# Side-chain requirements of a nanobody directed at a cupin domain

The target is a cupin domain-containing protein from Propionibacteriales: MSPAATRVLDTAAPVPTAPLDPGTVLAGAPAAGSRALAAVSGVEVGVWEMTPGTATDVEVDEVFVVLSGAASVTFDDGEQVELGPGSVVRLRAGEHTTWVVHETIRKIYVA

The starting binder is a nanobody (VHH): DVQLVESGGGLVQPGGSLRLSCAASESTFSISLMAWYRQGPGEQRELVAVIAANGRAYYADSVKGRFTISRDNAKNMVYLLMSNLRPEDTAVYYCNRKGGQPWGQGTQVTVSS

This is the structural model for those sequences.
């Protein structure tokens, strides 16, 4: 079954994770991964997970909704946001972020 | 089940150009964000460019205006056209899905006079 034929996207299935690049890891041994589910007008819709730990990332244009877990994210301007189920966040391409994950975070993203 | 084969690297003089190619066997390639990364000697792997399934692209500030990412969804190919190359662009270049694992072997780009 192709992704284009599926109406109901499976956001509950396990997301394969792997250890993050050591150069991005500031604390712990976090692992992350994502699974693409569909595209809408060429924009990817998927699910992403990160296990506890601290890591940096460079973002793309994205909106995400947190399904489960707990984390905080610090942006280039020093703003820090706390994430939990139901959080909706807009990321802009080129932003440098630091993620501190306390409980494995799972999010649906559109990017 | 995912294979990434980068090619097109080589030795080039400053100011020169190269075109990198990436063959991906990712089943979700046509819907995924694809990216080029690079890792210079003694450096961390860094994001260079990202391209969405619809062709929208983002570039790191260090390469903006000099590099162009493109894709061919029918062939599962991603390309990086590098122009006006500088010694600091010397690195192994990798392609992947944005945030993806595992990595391919990469392709070496060396810019020296």
């Amino acid at each position: 079954m192709s992704p284009a034929a599926t109406r109901v996207l499976d956001t509950a299935a396990p997301v394969p994770t792997a250890p993050l690049d050591p150069g991005t890891v500031l604390a712990g041994a976090p692992a992350a991964g994502s699974r693409a589910l569909a595209a809408v007008s060429g924009v990817e819709v998927g699910v992403w997970e990160m296990t506890p730990g601290t890591a940096t990332d460079v973002e793309v244009d994205e909106v995400f909704v947190v399904l489960s877990g707990a984390a905080s994210v610090t942006f280039d301007d020093g703003e820090q946001v706390e994430l939990g189920p139901g959080s909706v966040v807009r990321l802009r391409a080129g932003e440098h972020t630091t993620w501190v994950v306390h409980e494995t975070i799972r999010k649906i993203y559109v990017a | 089940d995912v294979q990434l084969v980068e090619s097109g690297g080589g030795l080039v003089q400053p100011g020169g150009s190269l075109r990198l190619s990436c063959a991906a066997s990712e089943s979700t390639f046509s819907i995924s964000l694809m990216a080029w990364y690079r890792q210079g000697p003694g450096e961390q792997r860094e994001l260079v460019a990202v391209i969405a399934a619809n062709g929208r692209a983002y570039y790191a500030d260090s390469v903006k205006g000099r590099f162009t990412i493109s894709r061919d969804n029918a062939k599962n190919m991603v390309y990086l056209l590098m122009s006006n190359l500088r010694p600091e662009d010397t690195a192994v270049y990798y392609c992947n899905r944005k945030g993806g694992q595992p990595w391919g072997q990469g392709t070496q780009v060396t810019v020296s006079s």

Numbering is sequential along each chain and follows no antibody scheme. The site combines strands and loops. The binder's CDR1 lies against target A36, A38, A39, E44 and A111, and its CDR2 against G42, V60, D61 and A93. CDR3 reaches target A18, P19, S34, E44, D57 and V58, with framework residues also contributing. All structures and binding outcomes here are computed, and none has been measured.

## 1. G99H

The binder is modified through G99H in CDR3, and its predicted affinity rises. Glycine makes no lasting contact, whereas histidine rests against target S34, W48 and Y109 and hydrogen-bonds to E62 and, through its backbone, S34. Filling this aromatic and polar patch apparently outweighs the hydrogen bonds lost at binder N54 and Q101. The mutation is retained.

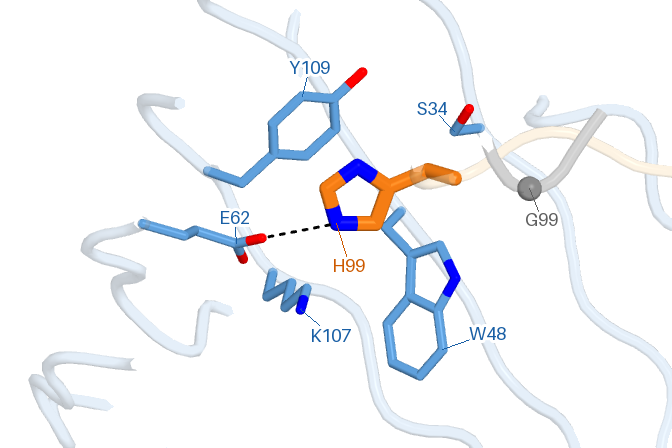
G99H beside target S34, W48, E62 and Y109, with the old side chain gray, the new one orange and target residues blue. Only one of the repeated predictions is pictured each time, with dashes for its possible hydrogen bonds; some don't hold up in repeat predictions, and the text doesn't count them.

## 2. L33F

With L33F in CDR1, the modelled hold on the target loosens sharply. Phenylalanine keeps leucine's backbone hydrogen bond to target E44 and its contact with A111, but also presses against E44. A rigid ring may fit poorly beside this carboxylate, and leucine stays.

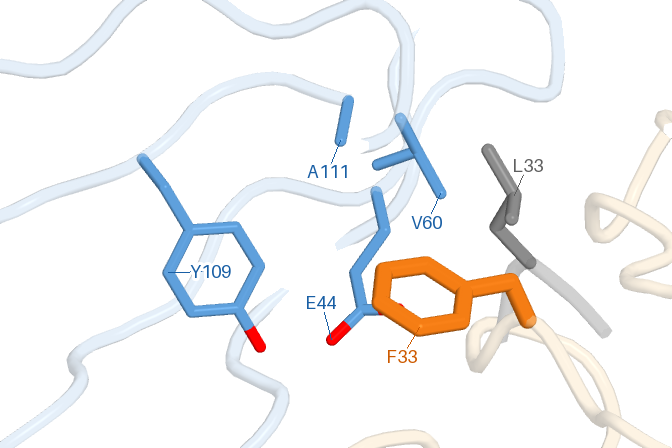
L33F among target E44, V60, Y109 and A111.

## 3. N54V+Q101M

The N54V+Q101M variant is predicted to bind less strongly than the best design so far. In CDR2, valine still meets target G42 but cannot replace asparagine's hydrogen bond to the S41 backbone. In CDR3, methionine, like glutamine, only grazes the target. The lost bond is a plausible cause, though neither mutation is isolated.

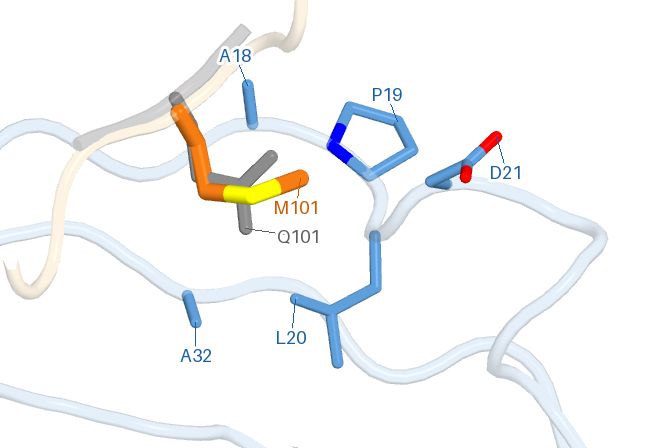
Q101M near target A18, P19, L20, D21 and A32.

## 4. H99G+Q101G

H99G+Q101G within CDR3 strongly disfavors predicted binding. Position 99 gives up its interactions with target W48, Y109 and E62, position 101 loses its faint contacts, and binder N54 releases the S41 backbone. Removing histidine probably accounts for part of the decline, given variant 1.

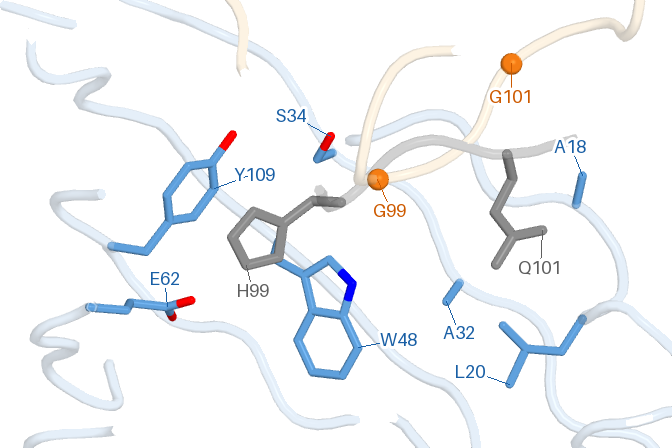
H99G+Q101G with target A18, L20, S34, W48, E62 and Y109.

## 5. L33M

The L33M variant is expected to bind less avidly than the best design so far. Methionine preserves the backbone bond to target E44 but trades A111 for V60, and binder N54 loses its bond to S41. Hydrophobicity alone seems insufficient, suggesting that leucine's branched shape matters.

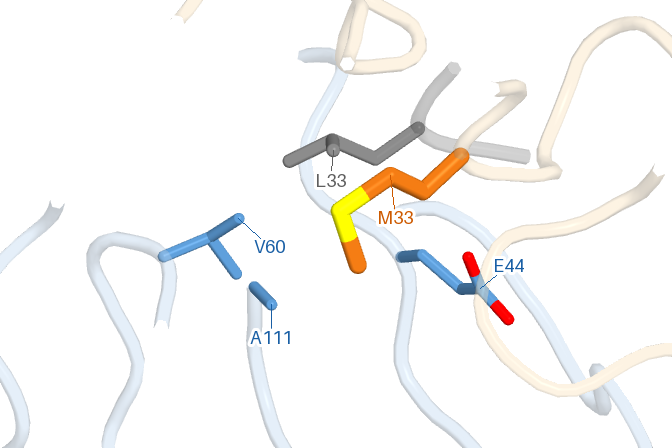
L33M with target E44, V60 and A111.

## 6. T28Q+H99I

If the binder is given T28Q+H99I, it is predicted to bind much as before. In CDR1, glutamine keeps threonine's contact with target A36 and adds a hydrogen bond to its backbone. Isoleucine still lies against W48 and Y109 but lacks histidine's bonds to S34 and E62. The effects may cancel or may both be small, and neither mutation is retained.

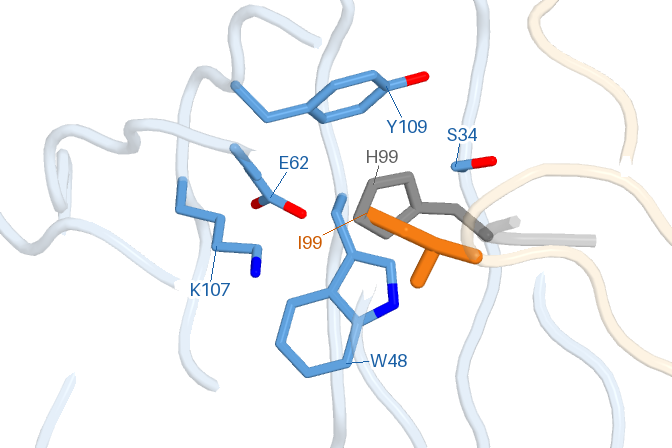
H99I with target S34, W48, E62, K107 and Y109.

## 7. T28F

The mutation T28F lowers the computed affinity. Threonine touches target A36, whereas phenylalanine turns to P3 near the amino terminus. Since glutamine stays on A36 in variant 6, leaving that residue may be the cost.

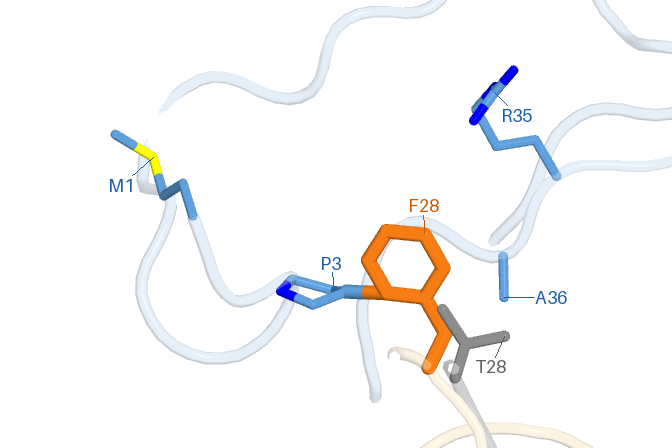
T28F near target M1, P3, R35 and A36.

## 8. I31N+S32I

With I31N+S32I in CDR1, the predicted grip on the target weakens. Binder I31 spans target A36, A38 and A39, while asparagine reaches only A39. At position 32, serine's glancing contacts give way to isoleucine against E44. Either change could be responsible, since one puts a polar group on alanines and the other a hydrocarbon beside a charge.

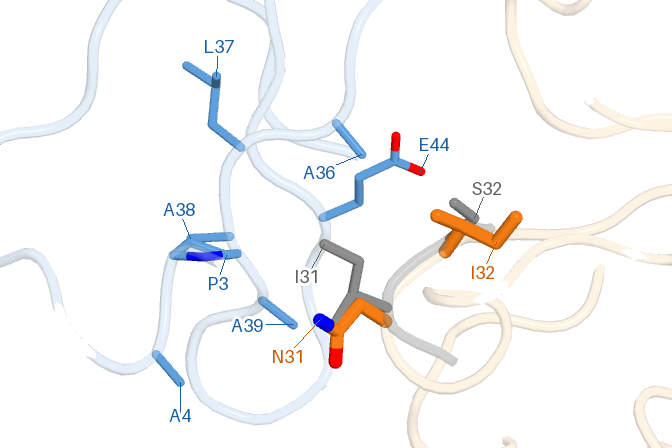
I31N+S32I with target A36, L37, A38, A39 and E44.

## 9. N54R

The N54R variant is predicted to bind far less strongly than the best design so far. Arginine remains against target G42 but loses the S41 backbone bond, and the salt bridge from binder R45 to target D21 disappears. As with valine, this suggests that the loop suits a short hydrogen-bonding side chain.

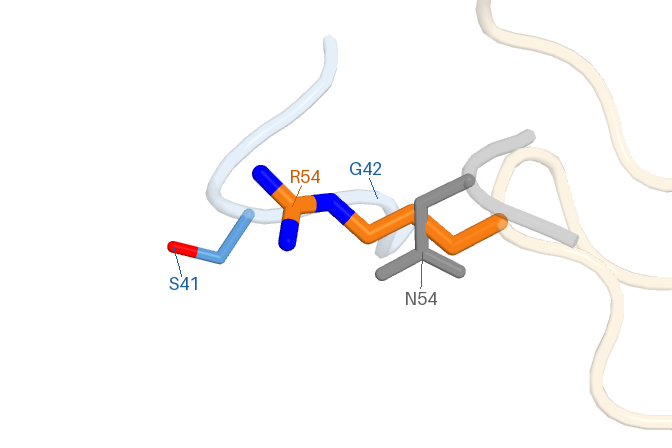
N54R beside target S41 and G42.

## 10. L33W

Placing L33W in the binding region is predicted to impair binding severely. Tryptophan keeps leucine's contacts, adds others with target E44 and V60, and hydrogen-bonds to the A111 backbone. However, binder N54 loses its bond to S41, and binder H99 leaves Y109. The bulky ring may gain local contacts by displacing the rest of the interface.

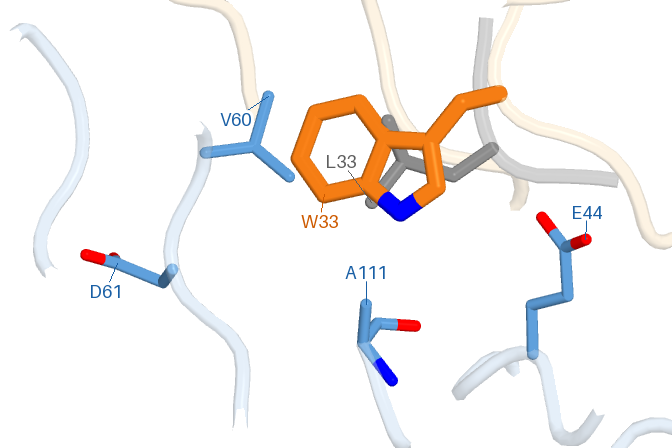
L33W among target E44, V60, D61 and A111.

## 11. Y58W

The Y58W variant is expected to bind about as well as the best design so far. This CDR2 tyrosine lies on target A93, and tryptophan extends the contact to G94. The loop seems to accept a larger ring without rewarding it, so tyrosine stays.

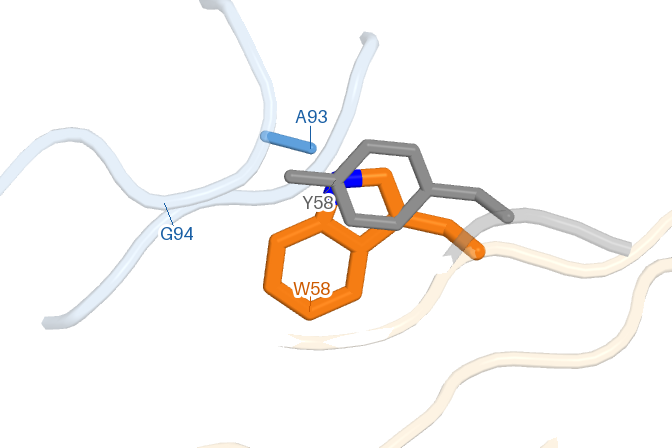
Y58W beside target A93 and G94.

## 12. S32E+A52G

Given S32E+A52G, the binder is predicted to bind better. Glutamate settles against target A36, which serine only brushes, while position 52 in CDR2 skims G42 both before and after. The salt bridge from binder R97 to target E44 is lost. These contacts explain the gain only partly, and neither mutation can be credited alone. Both are carried forward with G99H.

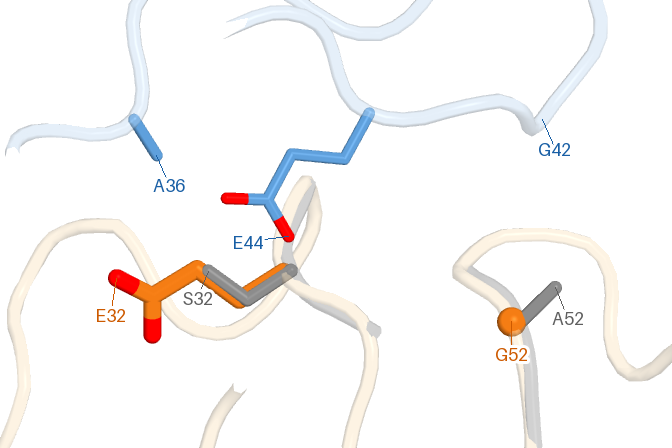
S32E+A52G with target A36, G42 and E44.

## 13. E32S+H99G

When the binder is altered through E32S+H99G, its modelled affinity falls. Serine withdraws from target A36, and glycine forfeits histidine's contacts with S34, W48, E62 and Y109. The framework also shifts, with binder Q44 and R45 leaving target H96. The result agrees with the earlier benefit of histidine, although it cannot separate the two reversions.

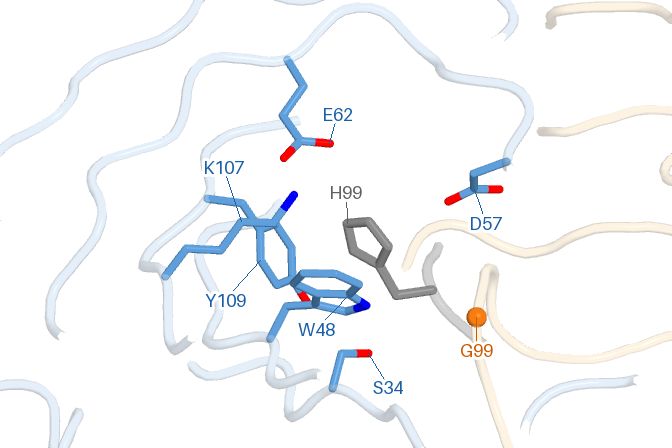
H99G with target S34, W48, D57, E62, K107 and Y109.

## 14. E32H+L33H

With E32H+L33H, the computed hold on the target slackens greatly. Binder H32 makes only faint contact with target A36. H33 adds a hydrogen bond to E44 and touches V60, but despite gains elsewhere, the framework contacts with target H96 are lost. The outcome resembles those of other rings at position 33, though the change at 32 may contribute.

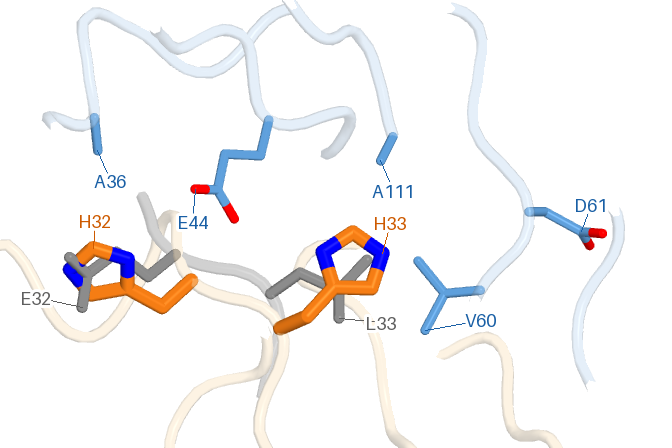
E32H+L33H with target A36, E44, V60, D61 and A111.

## 15. L33R+H99I

The L33R+H99I variant is predicted to bind less strongly than the best design so far. Arginine keeps leucine's contacts and adds V60 and a salt bridge with target E62. Isoleucine, unlike in variant 6, leaves W48 and Y109 for D57. The new charge pair apparently cannot offset the other changes.

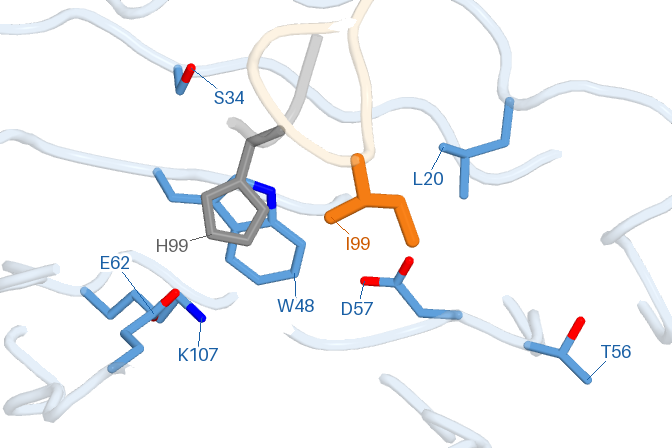
H99I with target S34, W48, D57, E62 and K107.

## 16. K98R

K98R within CDR3 favors predicted binding. Lysine by this stage only rests on target V60. Arginine keeps that contact, adds Y109, forms salt bridges with E59 and E62, and bonds to S34 through its backbone. Binder H99 exchanges its hydrogen bond to E62 for one to target K107. The broad guanidinium group probably serves the acidic pair well enough to outweigh the nearby positive charge of K107. The mutation is retained.

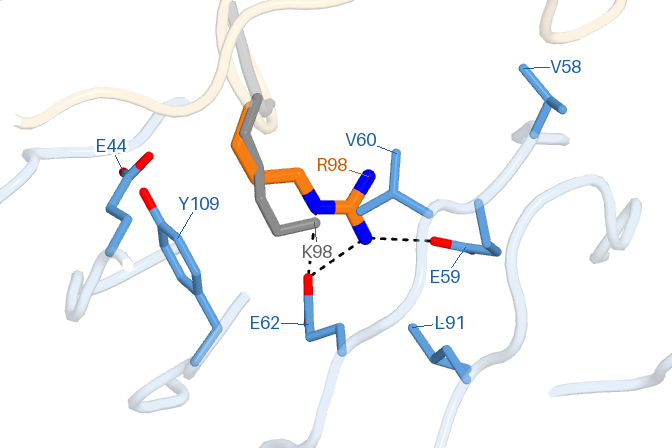
K98R among target E44, V58, E59, V60, E62 and Y109.

## 17. L33D

The L33D variant is predicted to bind less avidly than the best design so far. Aspartate keeps the backbone bond to target E44 but loses A111 and brings like charges together. Binder R98 gains a salt bridge with E44, yet A53 and N54 lose their bonds to the S41–G42 loop. Repulsion and poorer packing may both contribute.

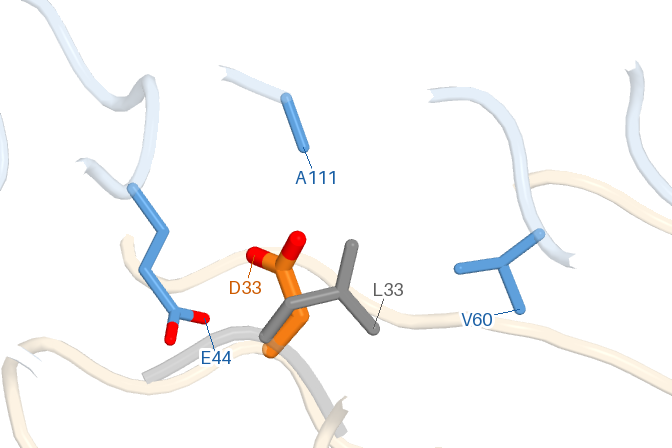
L33D with target E44, V60 and A111.

## 18. Y58F

If the binder receives Y58F, it is expected to bind about as it did. Phenylalanine covers target A93 as tyrosine does, so the hydroxyl seems dispensable. Tyrosine is kept.

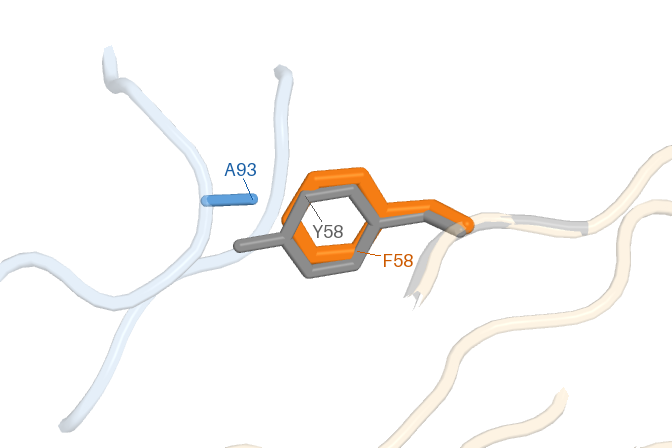
Y58F beside target A93.

## What the predictions favor

The best design overall, from variant 16, carries S32E+A52G+K98R+G99H. Its interface is modelled with confidence, and it is predicted to bind far better than the start.

Its sequence is: DVQLVESGGGLVQPGGSLRLSCAASESTFSIELMAWYRQGPGEQRELVAVIGANGRAYYADSVKGRFTISRDNAKNMVYLLMSNLRPEDTAVYYCNRRHGQPWGQGTQVTVSS

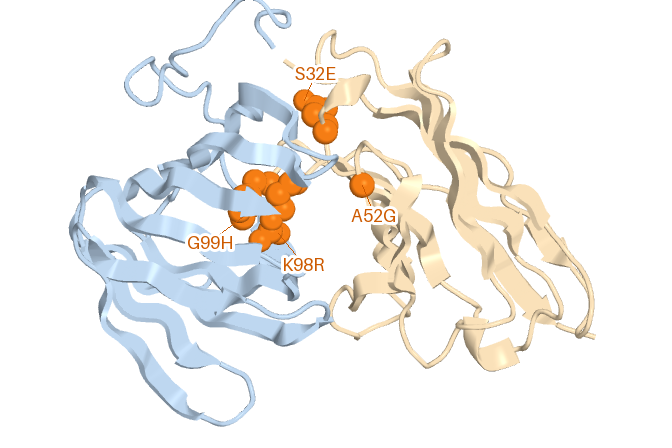
The final complex, with the target pale blue, the binder pale orange and side chains that differ from the start as orange spheres.

In CDR3, the predictions favor arginine at 98 facing target E59 and E62, and histidine at 99 against W48, K107 and Y109, while binder R97 holds S34. In CDR1, they favor leucine at 33 beside target E44 and A111, hydrophobic I31 over the alanine-rich strand, and residue 28 left as threonine rather than phenylalanine. E32 and G52 are supported as a pair. In CDR2, a short polar N54 suits the S41–G42 loop, and position 58 accepts each aromatic residue tried. The framework completes the interface at target D21, V58 and H96.

The predictions argue against glycine at 99, arginine at 54, and charges or, above all, rings at 33, where added contacts never bring a predicted gain in binding.